Fitting a minibinder to a peptidase M15A domain protein

The surface covered by this binder is a patch of helices and neighbouring loops on the Peptidase M15A C-terminal domain-containing protein, with hydrophobic side chains lying beside charged ones. The binder, 66 residues long, meets it with two helices and a loop. All structures and outcomes here are predicted by a model, and none comes from an experiment.

Target sequence: MKHFNISECTRSETATAKGIDNTPGVEHLAHIVETVETLLDPLRDAWEDYCHHLGLGTPGIRISSGYRGPVLNAAVGGSITSAHCHGYAFDLIPLNQKMTEFKSFCRKFLADRPFDQLISEGENEAGLPSWIHVGYKSPRGEQCRQFLSMRDGKYYSMT

Starting binder: QPNMTRREIERELARLERRYRKLEPKIIRQYLILGQADTPDFFRNLRKARRIKRRIDELERMLAEQ

Computed backbone of the complex, before any changes:
């Protein structure tokens, strides 16, 4: 793993506050590493080039939510079919806070790659996301290549 | 594989499950106790565990189709 470490993939303020053990099993650790090496590290490299080309500042990416064990997932109100429970999905926020640019970049980056879901989450009326959900595989290992936006708890095709 | 009998599949599953059960606590110890997460050896062991688990799942699917 080049740009991210395991602790960044498993940490949660909710888990800490509630005393929840969010330790992944070995299978889920393997899924985390596969997703980071196959998808997130290349994404971070390409985002850096994009930021340099467009003068957007620091290319850092924070994982706001990665692996969620079943107890943590229930505590945050996640779906029982969430790919986060399998180490296949990661919620991302660019450190430069260029959310419009990061949304557009992620859509371009994934246009010719295998993945399961790109979700522009918590969008305002202008389509500005609060975070970006990147899913590598579904819980069943599927890669459905969905481009979605979420506003007010409802999902739409990404515009 | 089209050549494997039911008995050959079951024998290979037993072998792979034993290897996975030995590898699993080693990886967990590296992660939780030894402070060896994010090391080349830790990732090597995880990749090995992933290959074993994929092969187990494939063989289990072959048995279910018989």
């Amino acid at each position: 793993m080049k740009h991210f470490n395991i602790s960044e993939c498993t940490r949660s303020e909710t888990a800490t506050a509630k005393g929840i053990d969010n330790t992944p099993g070995v299978e889920h650790l393997a899924h985390i590493v596969e997703t980071v090496e196959t998808l997130l590290d290349p994404l971070r490299d390409a985002w850096e080039d994009y930021c340099h080309h467009l003068g957007l500042g620091t290319p850092g990416i924070r994982i706001s939510s990665g692996y969620r064990g079943p107890v943590l997932n229930a505590a945050v109100g996640g779906s029982i079919t969430s790919a986060h429970c399998h180490g296949y999905a990661f919620d991302l926020i660019p450190l430069n806070q260029k959310m419009t640019e990061f949304k557009s970049f992620c859509r371009k980056f994934l246009a010719d790659r295998p993945f399961d879901q790109l979700i522009s989450e918590g969008e305002n009326e202008a389509g500005l996301p609060s975070w970006i959900h990147v899913g590598y595989k579904s819980p069943r290992g599927e890669q459905c290549r969905q481009f979605l936006s979420m506003r007010d708890g409802k999902y739409y095709s990404m515009t | 594989q089209p050549n494997m009998t039911r008995r050959e599949i079951e024998r290979e599953l037993a072998r792979l499950e034993r290897r996975y059960r030995k590898l699993e606590p080693k990886i967990i110890r590296q992660y939780l106790i030894l402070g060896q997460a994010d090391t080349p050896d830790f990732f090597r062991n995880l990749r090995k565990a992933r290959r074993i688990k994929r092969r187990i799942d494939e063989l289990e699917r072959m048995l279910a189709e018989q």

Each variant mutates the working design, meaning the best binder so far.

What comes of changing phenylalanine 42 to tyrosine, where the binder's second helix rests on target Ile6? The variant is predicted to bind far worse, with no reliable placement on the target. The only addition is a hydroxyl, which may be costly to bury against a hydrophobic surface.

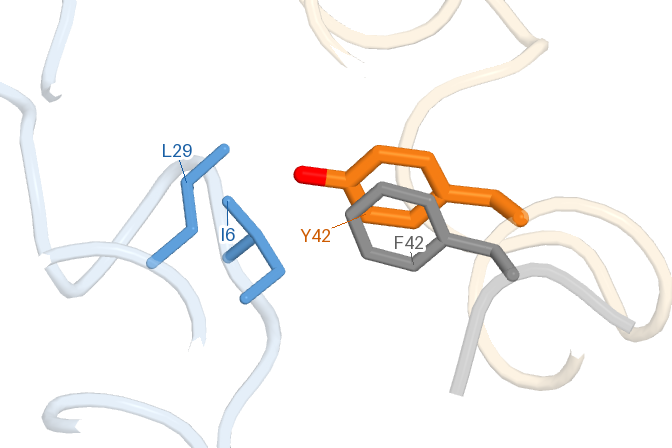
Phenylalanine 42 to tyrosine near target Ile6 and Leu29, with the old side chain gray, the new one orange and target residues blue. Throughout, dashed lines are the polar contacts of just the one model drawn; only those that persist from model to model count as bonds in the text.

Lys53, also in the second helix, lies against target Glu27. What does lysine 53 to arginine do? Predicted binding is essentially unchanged, so lysine stays. Arginine touches the same glutamate, and exchanging one positive side chain for another adds no new contact.

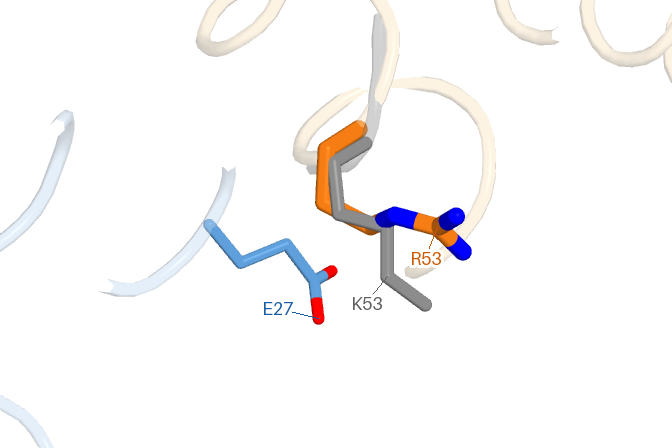
Lysine 53 to arginine beside target Glu27.

And lysine 53 to phenylalanine, at that same contact with target Glu27? This variant is predicted to bind better and becomes the working design. The ring reaches target Val26 as well as Glu27, probably covering more nonpolar surface. Elsewhere, binder Tyr20 replaces Glu24 against target Val26, binder Phe43 gains target Ile6, and binder Arg50 loses a hydrogen bond to target His31.

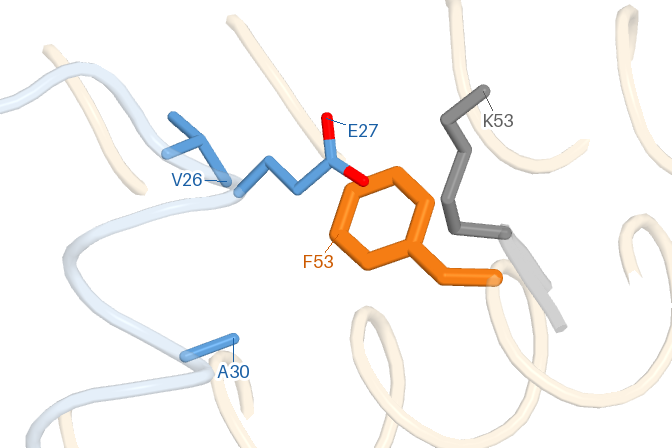
Lysine 53 to phenylalanine with target Val26, Glu27 and Ala30.

Tyr20, in the binder's first helix, now touches target Val26. How does tyrosine 20 to histidine fare? It is predicted to weaken binding greatly, and no dependable complex emerges. A smaller, more polar ring may be a poor cover for valine.

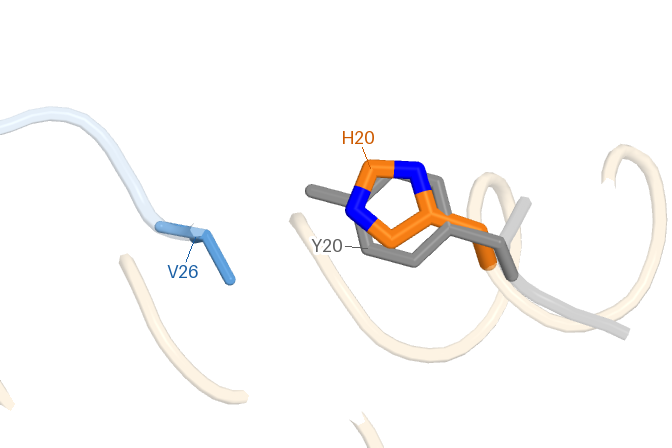
Tyrosine 20 to histidine next to target Val26.

What if leucine 32 to phenylalanine, aspartate 38 to glycine and phenylalanine 43 to arginine come together? In the binder, Leu32 grazes target Thr23, loop residue Asp38 touches target Asn5 and Ile6 and hydrogen-bonds to the latter's backbone, and Phe43 meets target Met1, Ile6 and Val33. The combination is predicted to bind far worse, and its position is uncertain. Losing the hydrogen bond or putting a charge among hydrophobic residues could be responsible, but the effects cannot be separated.

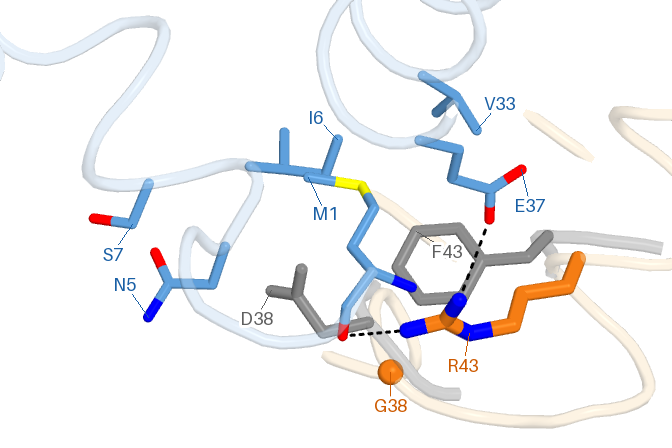
Phenylalanine 43 to arginine and aspartate 38 to glycine near target Met1, Asn5, Ile6 and Val33.

Binder Phe53 lies across target Val26 and Glu27. What follows from phenylalanine 53 to tyrosine? The mutation is predicted to weaken binding. Tyrosine keeps target Glu27 and hydrogen-bonds to target His31 but leaves Val26. Among other shifts, binder Tyr20 also leaves that valine and binder Phe43 loses target Ile6. The new bond apparently does not repay the disturbed packing.

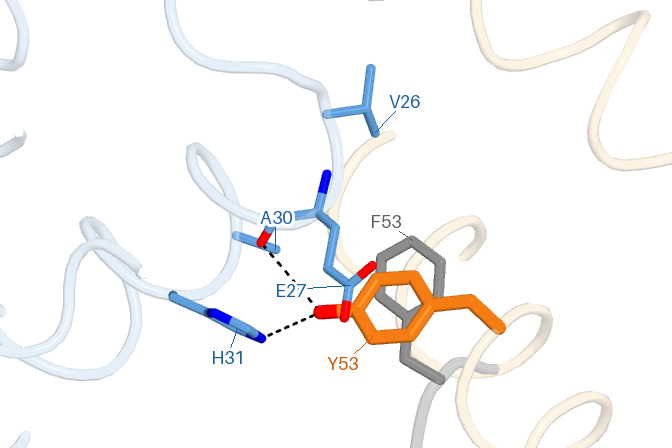
Phenylalanine 53 to tyrosine with target Val26, Glu27, Ala30 and His31.

How does phenylalanine 43 to methionine affect the second helix's hold on target Met1, Ile6 and Val33? The variant is predicted to bind worse. Methionine retains target Met1 and Val33 but not Ile6, suggesting that a flexible chain fills this patch less well than a broad ring.

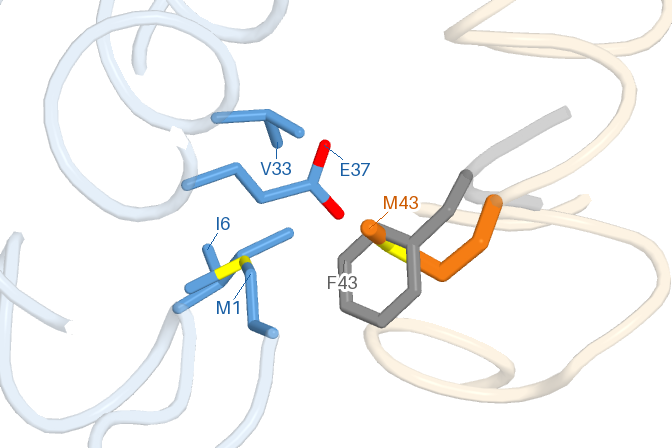
Phenylalanine 43 to methionine among target Met1, Ile6 and Val33.

What about phenylalanine 43 to leucine, on that same patch, together with arginine 50 to lysine? Binder Arg50 touches target His31, forms a salt bridge with target Glu34 and hydrogen-bonds to target Tyr88, close to the target's positive Lys137. The pair is predicted to weaken binding. Leucine keeps only target Val33, lysine touches Glu34 without a salt bridge, and binder Arg54 loses its own bridge to that glutamate. Either mutation could account for the decline.

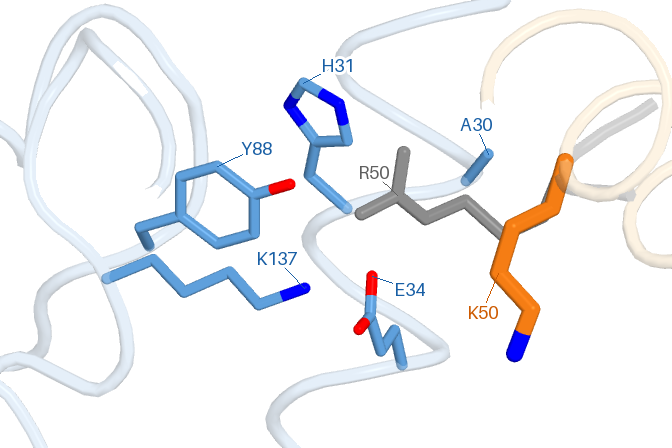
Arginine 50 to lysine near target His31, Glu34, Tyr88 and Lys137.

Binder Tyr31, in the first helix, sits against target Ile6, Pro24 and Leu29, while binder Arg47, in the second, pairs with target Glu37. What happens with tyrosine 31 to glutamine plus arginine 47 to methionine? The result is predicted to bind much worse, with no trustworthy bound arrangement. Removing a well-surrounded ring and a salt bridge at once is a plausible cause, though their shares are unknown.

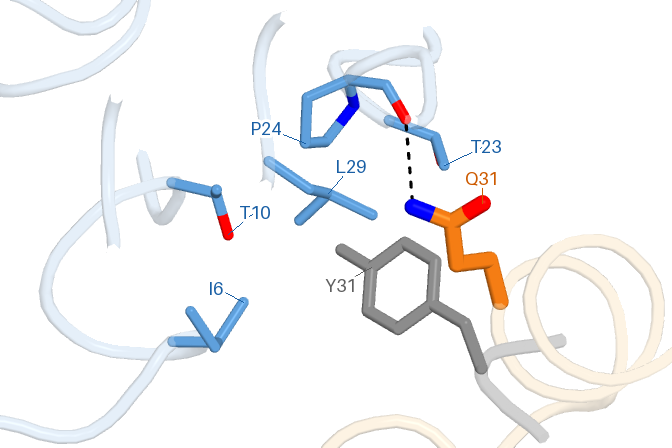
Tyrosine 31 to glutamine among target Ile6, Pro24 and Leu29.

How do alanine 49 to serine and arginine 50 to tyrosine fare together? In the binder's second helix, Ala49 just brushes target Val26, and Arg50 engages target His31, Glu34 and Tyr88. These mutations are predicted to weaken binding sharply, and the model cannot place the binder with confidence. Tyrosine cannot replace the positive charge facing target Glu34, and serine adds polarity near a valine, so both may contribute.

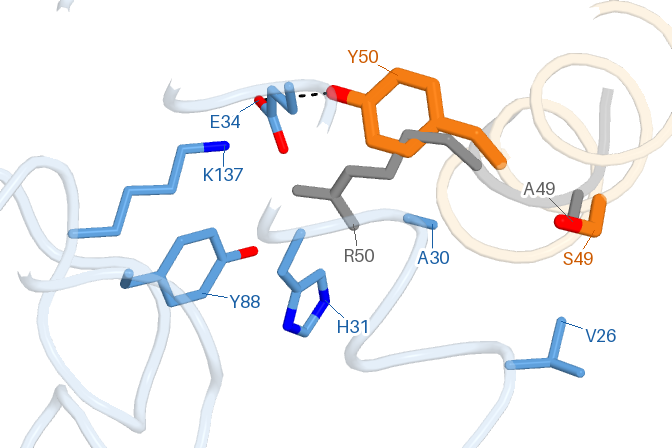
Arginine 50 to tyrosine and alanine 49 to serine near target Val26, His31, Glu34 and Tyr88.

In the binder's loop, Asp38 touches target Asn5 and Ile6 and hydrogen-bonds to the Ile6 backbone. What does aspartate 38 to asparagine do? The variant is predicted to bind worse. Asparagine only skims both residues and the hydrogen bond disappears, while binder Phe43 and Arg47 lose target Ile6 and Glu37 respectively. A charged carboxylate is probably the better acceptor for a backbone NH.

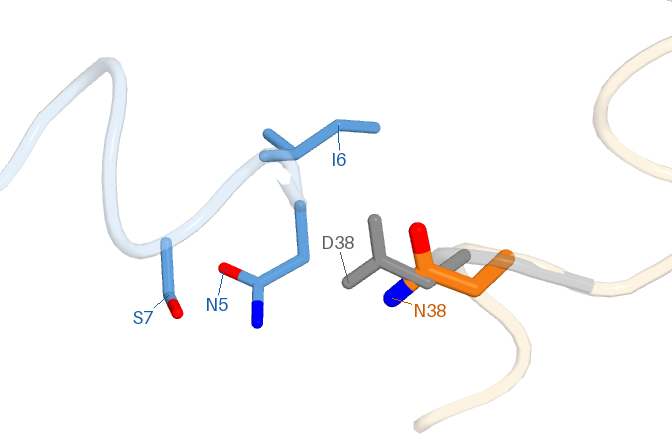
Aspartate 38 to asparagine beside target Asn5, Ile6 and Ser7.

And aspartate 38 to leucine, at the same contact with target Asn5 and Ile6? This too is predicted to weaken binding. Leucine makes no lasting contact, and binder Arg47 and Arg54 lose their salt bridges to target Glu37 and Glu34. The site seems to need a hydrogen bond that a hydrocarbon side chain cannot supply.

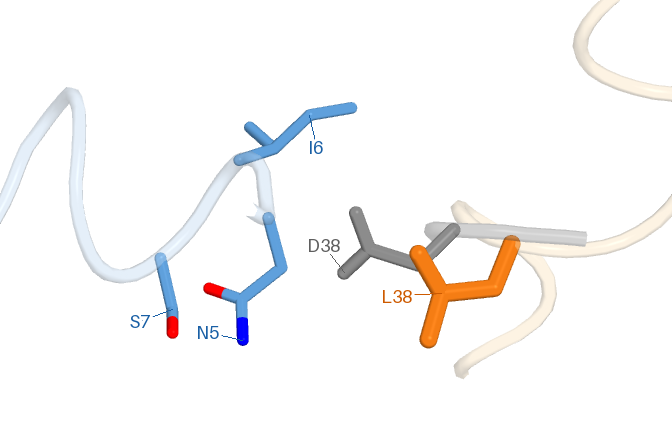
Aspartate 38 to leucine beside target Asn5, Ile6 and Ser7.

Ile28, in the binder's first helix, rests on target Val26. What is the effect of isoleucine 28 to methionine? The variant is predicted to bind far better and becomes the working design. Methionine still meets Val26, and binder Glu24, Leu32 and Phe42 gain contacts with target Val26, Thr23 and Leu29 respectively, although binder Arg54 loses its bridge to target Glu34. The unbranched side chain may let the helices settle more snugly.

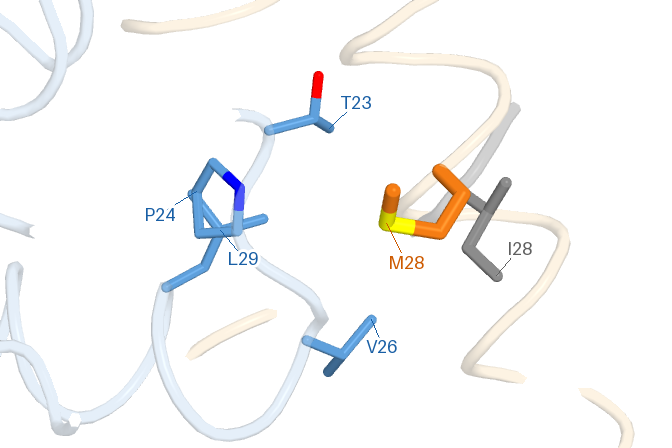
Isoleucine 28 to methionine with target Thr23, Pro24, Val26 and Leu29.

What results from combining isoleucine 27 to methionine, alanine 49 to serine and phenylalanine 53 to leucine? All three binder residues touch target Val26, Ala49 only lightly, and Phe53 also meets target Glu27. This variant is predicted to bind far worse and has no well-defined placement. Reshaping several sides of the valine's surroundings may spoil the fit, but no single mutation can be blamed.

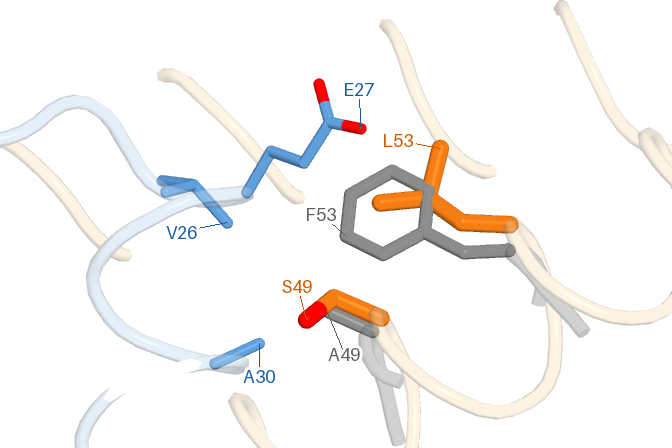
Phenylalanine 53 to leucine and alanine 49 to serine near target Val26, Glu27 and Ala30.

Binder Phe42 now covers target Ile6 and Leu29, while binder Ala64, late in the second helix, makes no regular contact. How does phenylalanine 42 to tryptophan with alanine 64 to glutamate fare? The pair is predicted to strengthen binding, and both join the working design. Tryptophan keeps the same partners, glutamate finds none, and binder Phe43 loses target Ile6. The larger ring plausibly buries more hydrophobic surface, though its effect is not isolated.

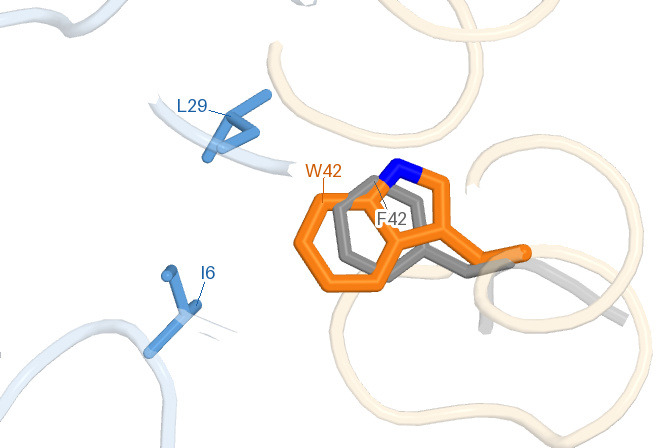
Phenylalanine 42 to tryptophan against target Ile6 and Leu29.

What of phenylalanine 43 to tryptophan, leucine 46 to histidine and phenylalanine 53 to tyrosine together? Along the binder's second helix, Phe43 meets target Met1 and Val33, Leu46 meets target Leu29, and Phe53 meets target Val26 and Glu27. The set is predicted to weaken binding severely, leaving no credible docked structure. Tyrosine at 53 was already unfavorable alone, and a polar histidine or a bulkier ring at 43 may add to the cost.

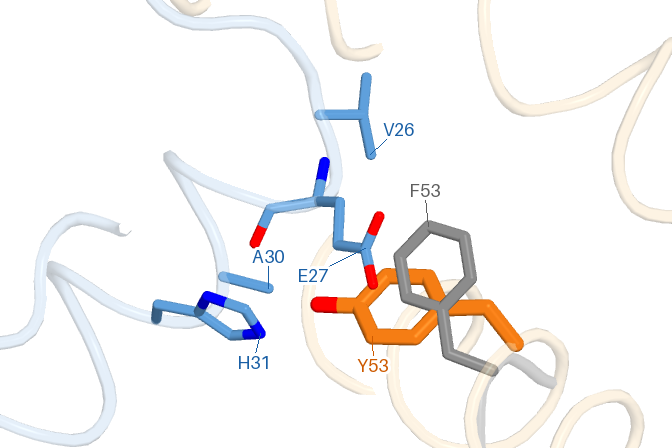
Phenylalanine 53 to tyrosine, with the variant laid onto the earlier design's pose, near target Val26, Glu27, Ala30 and His31.

What happens with arginine 21 to alanine, arginine 50 to lysine and aspartate 57 to arginine? Binder Arg50 forms a salt bridge with target Glu34, whereas Arg21 in the first helix and Asp57 in the second have no consistent target partner. The variant is predicted to bind better, and all three mutations are kept. Binder Lys50 holds the bridge and touches target Ala30, and binder Arg57 forms a new bridge to target Glu27. Binder Phe53 trades target Val26 for Ala30, and binder Arg54 hydrogen-bonds to target Tyr88. Reversing the charge near target Glu27 is a likely contributor, but it is not tested alone.

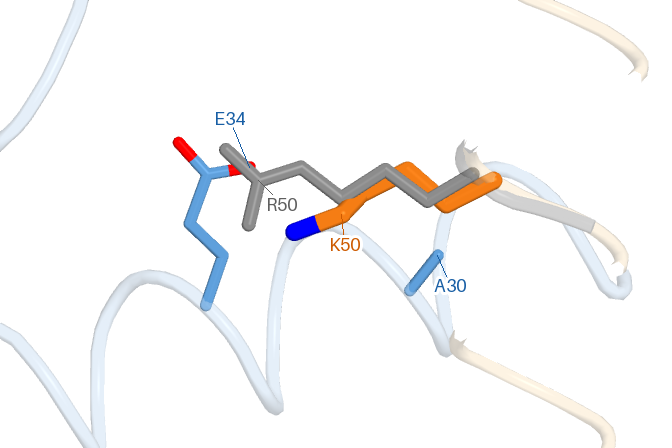
Arginine 50 to lysine beside target Ala30 and Glu34.

This working design is the best overall and is predicted to bind far better than the start. Its new residues are Ala21, Met28, Trp42, Lys50, Phe53, Arg57 and Glu64.

Final binder: QPNMTRREIERELARLERRYAKLEPKIMRQYLILGQADTPDWFRNLRKAKRIFRRIRELERMLEEQ

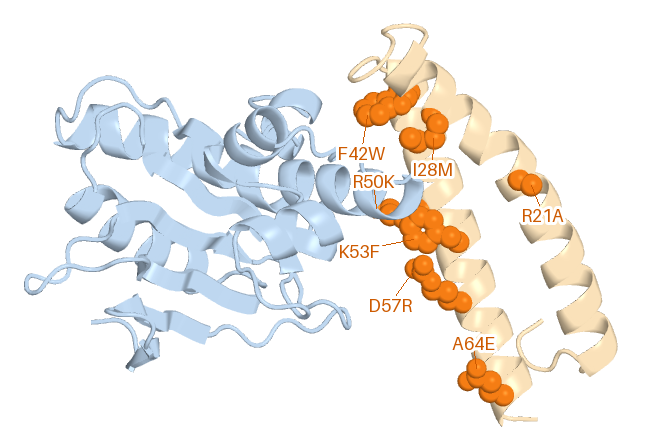
The whole final complex, with the target pale blue, the binder pale orange and side chains that differ from the start as orange spheres.

The predictions favor a hydrophobic centre with specific polar contacts at its edges. Binder Tyr20, Glu24, Ile27 and Met28 surround target Val26, with flexible methionine at 28 giving the largest gain. Binder Tyr31, Trp42 and Leu46 cover the patch formed by target Ile6 and Leu29. Phenylalanine is favored at binder position 43, against target Met1 and Val33, and at 53, against target Glu27 and Ala30. At the edges, the model prefers aspartate at binder position 38 for the target's Ile6 backbone, and positive side chains at 50, 54 and 57 facing target Glu34 and Glu27.

Single mutations argue against a tyrosine hydroxyl at binder positions 42 and 53, histidine at 20, methionine at 43, and asparagine or leucine at 38. With less certainty, the combined variants also argue against putting polar or charged side chains into the hydrophobic centre at 31, 43 and 46, and against removing the positive charge at 50.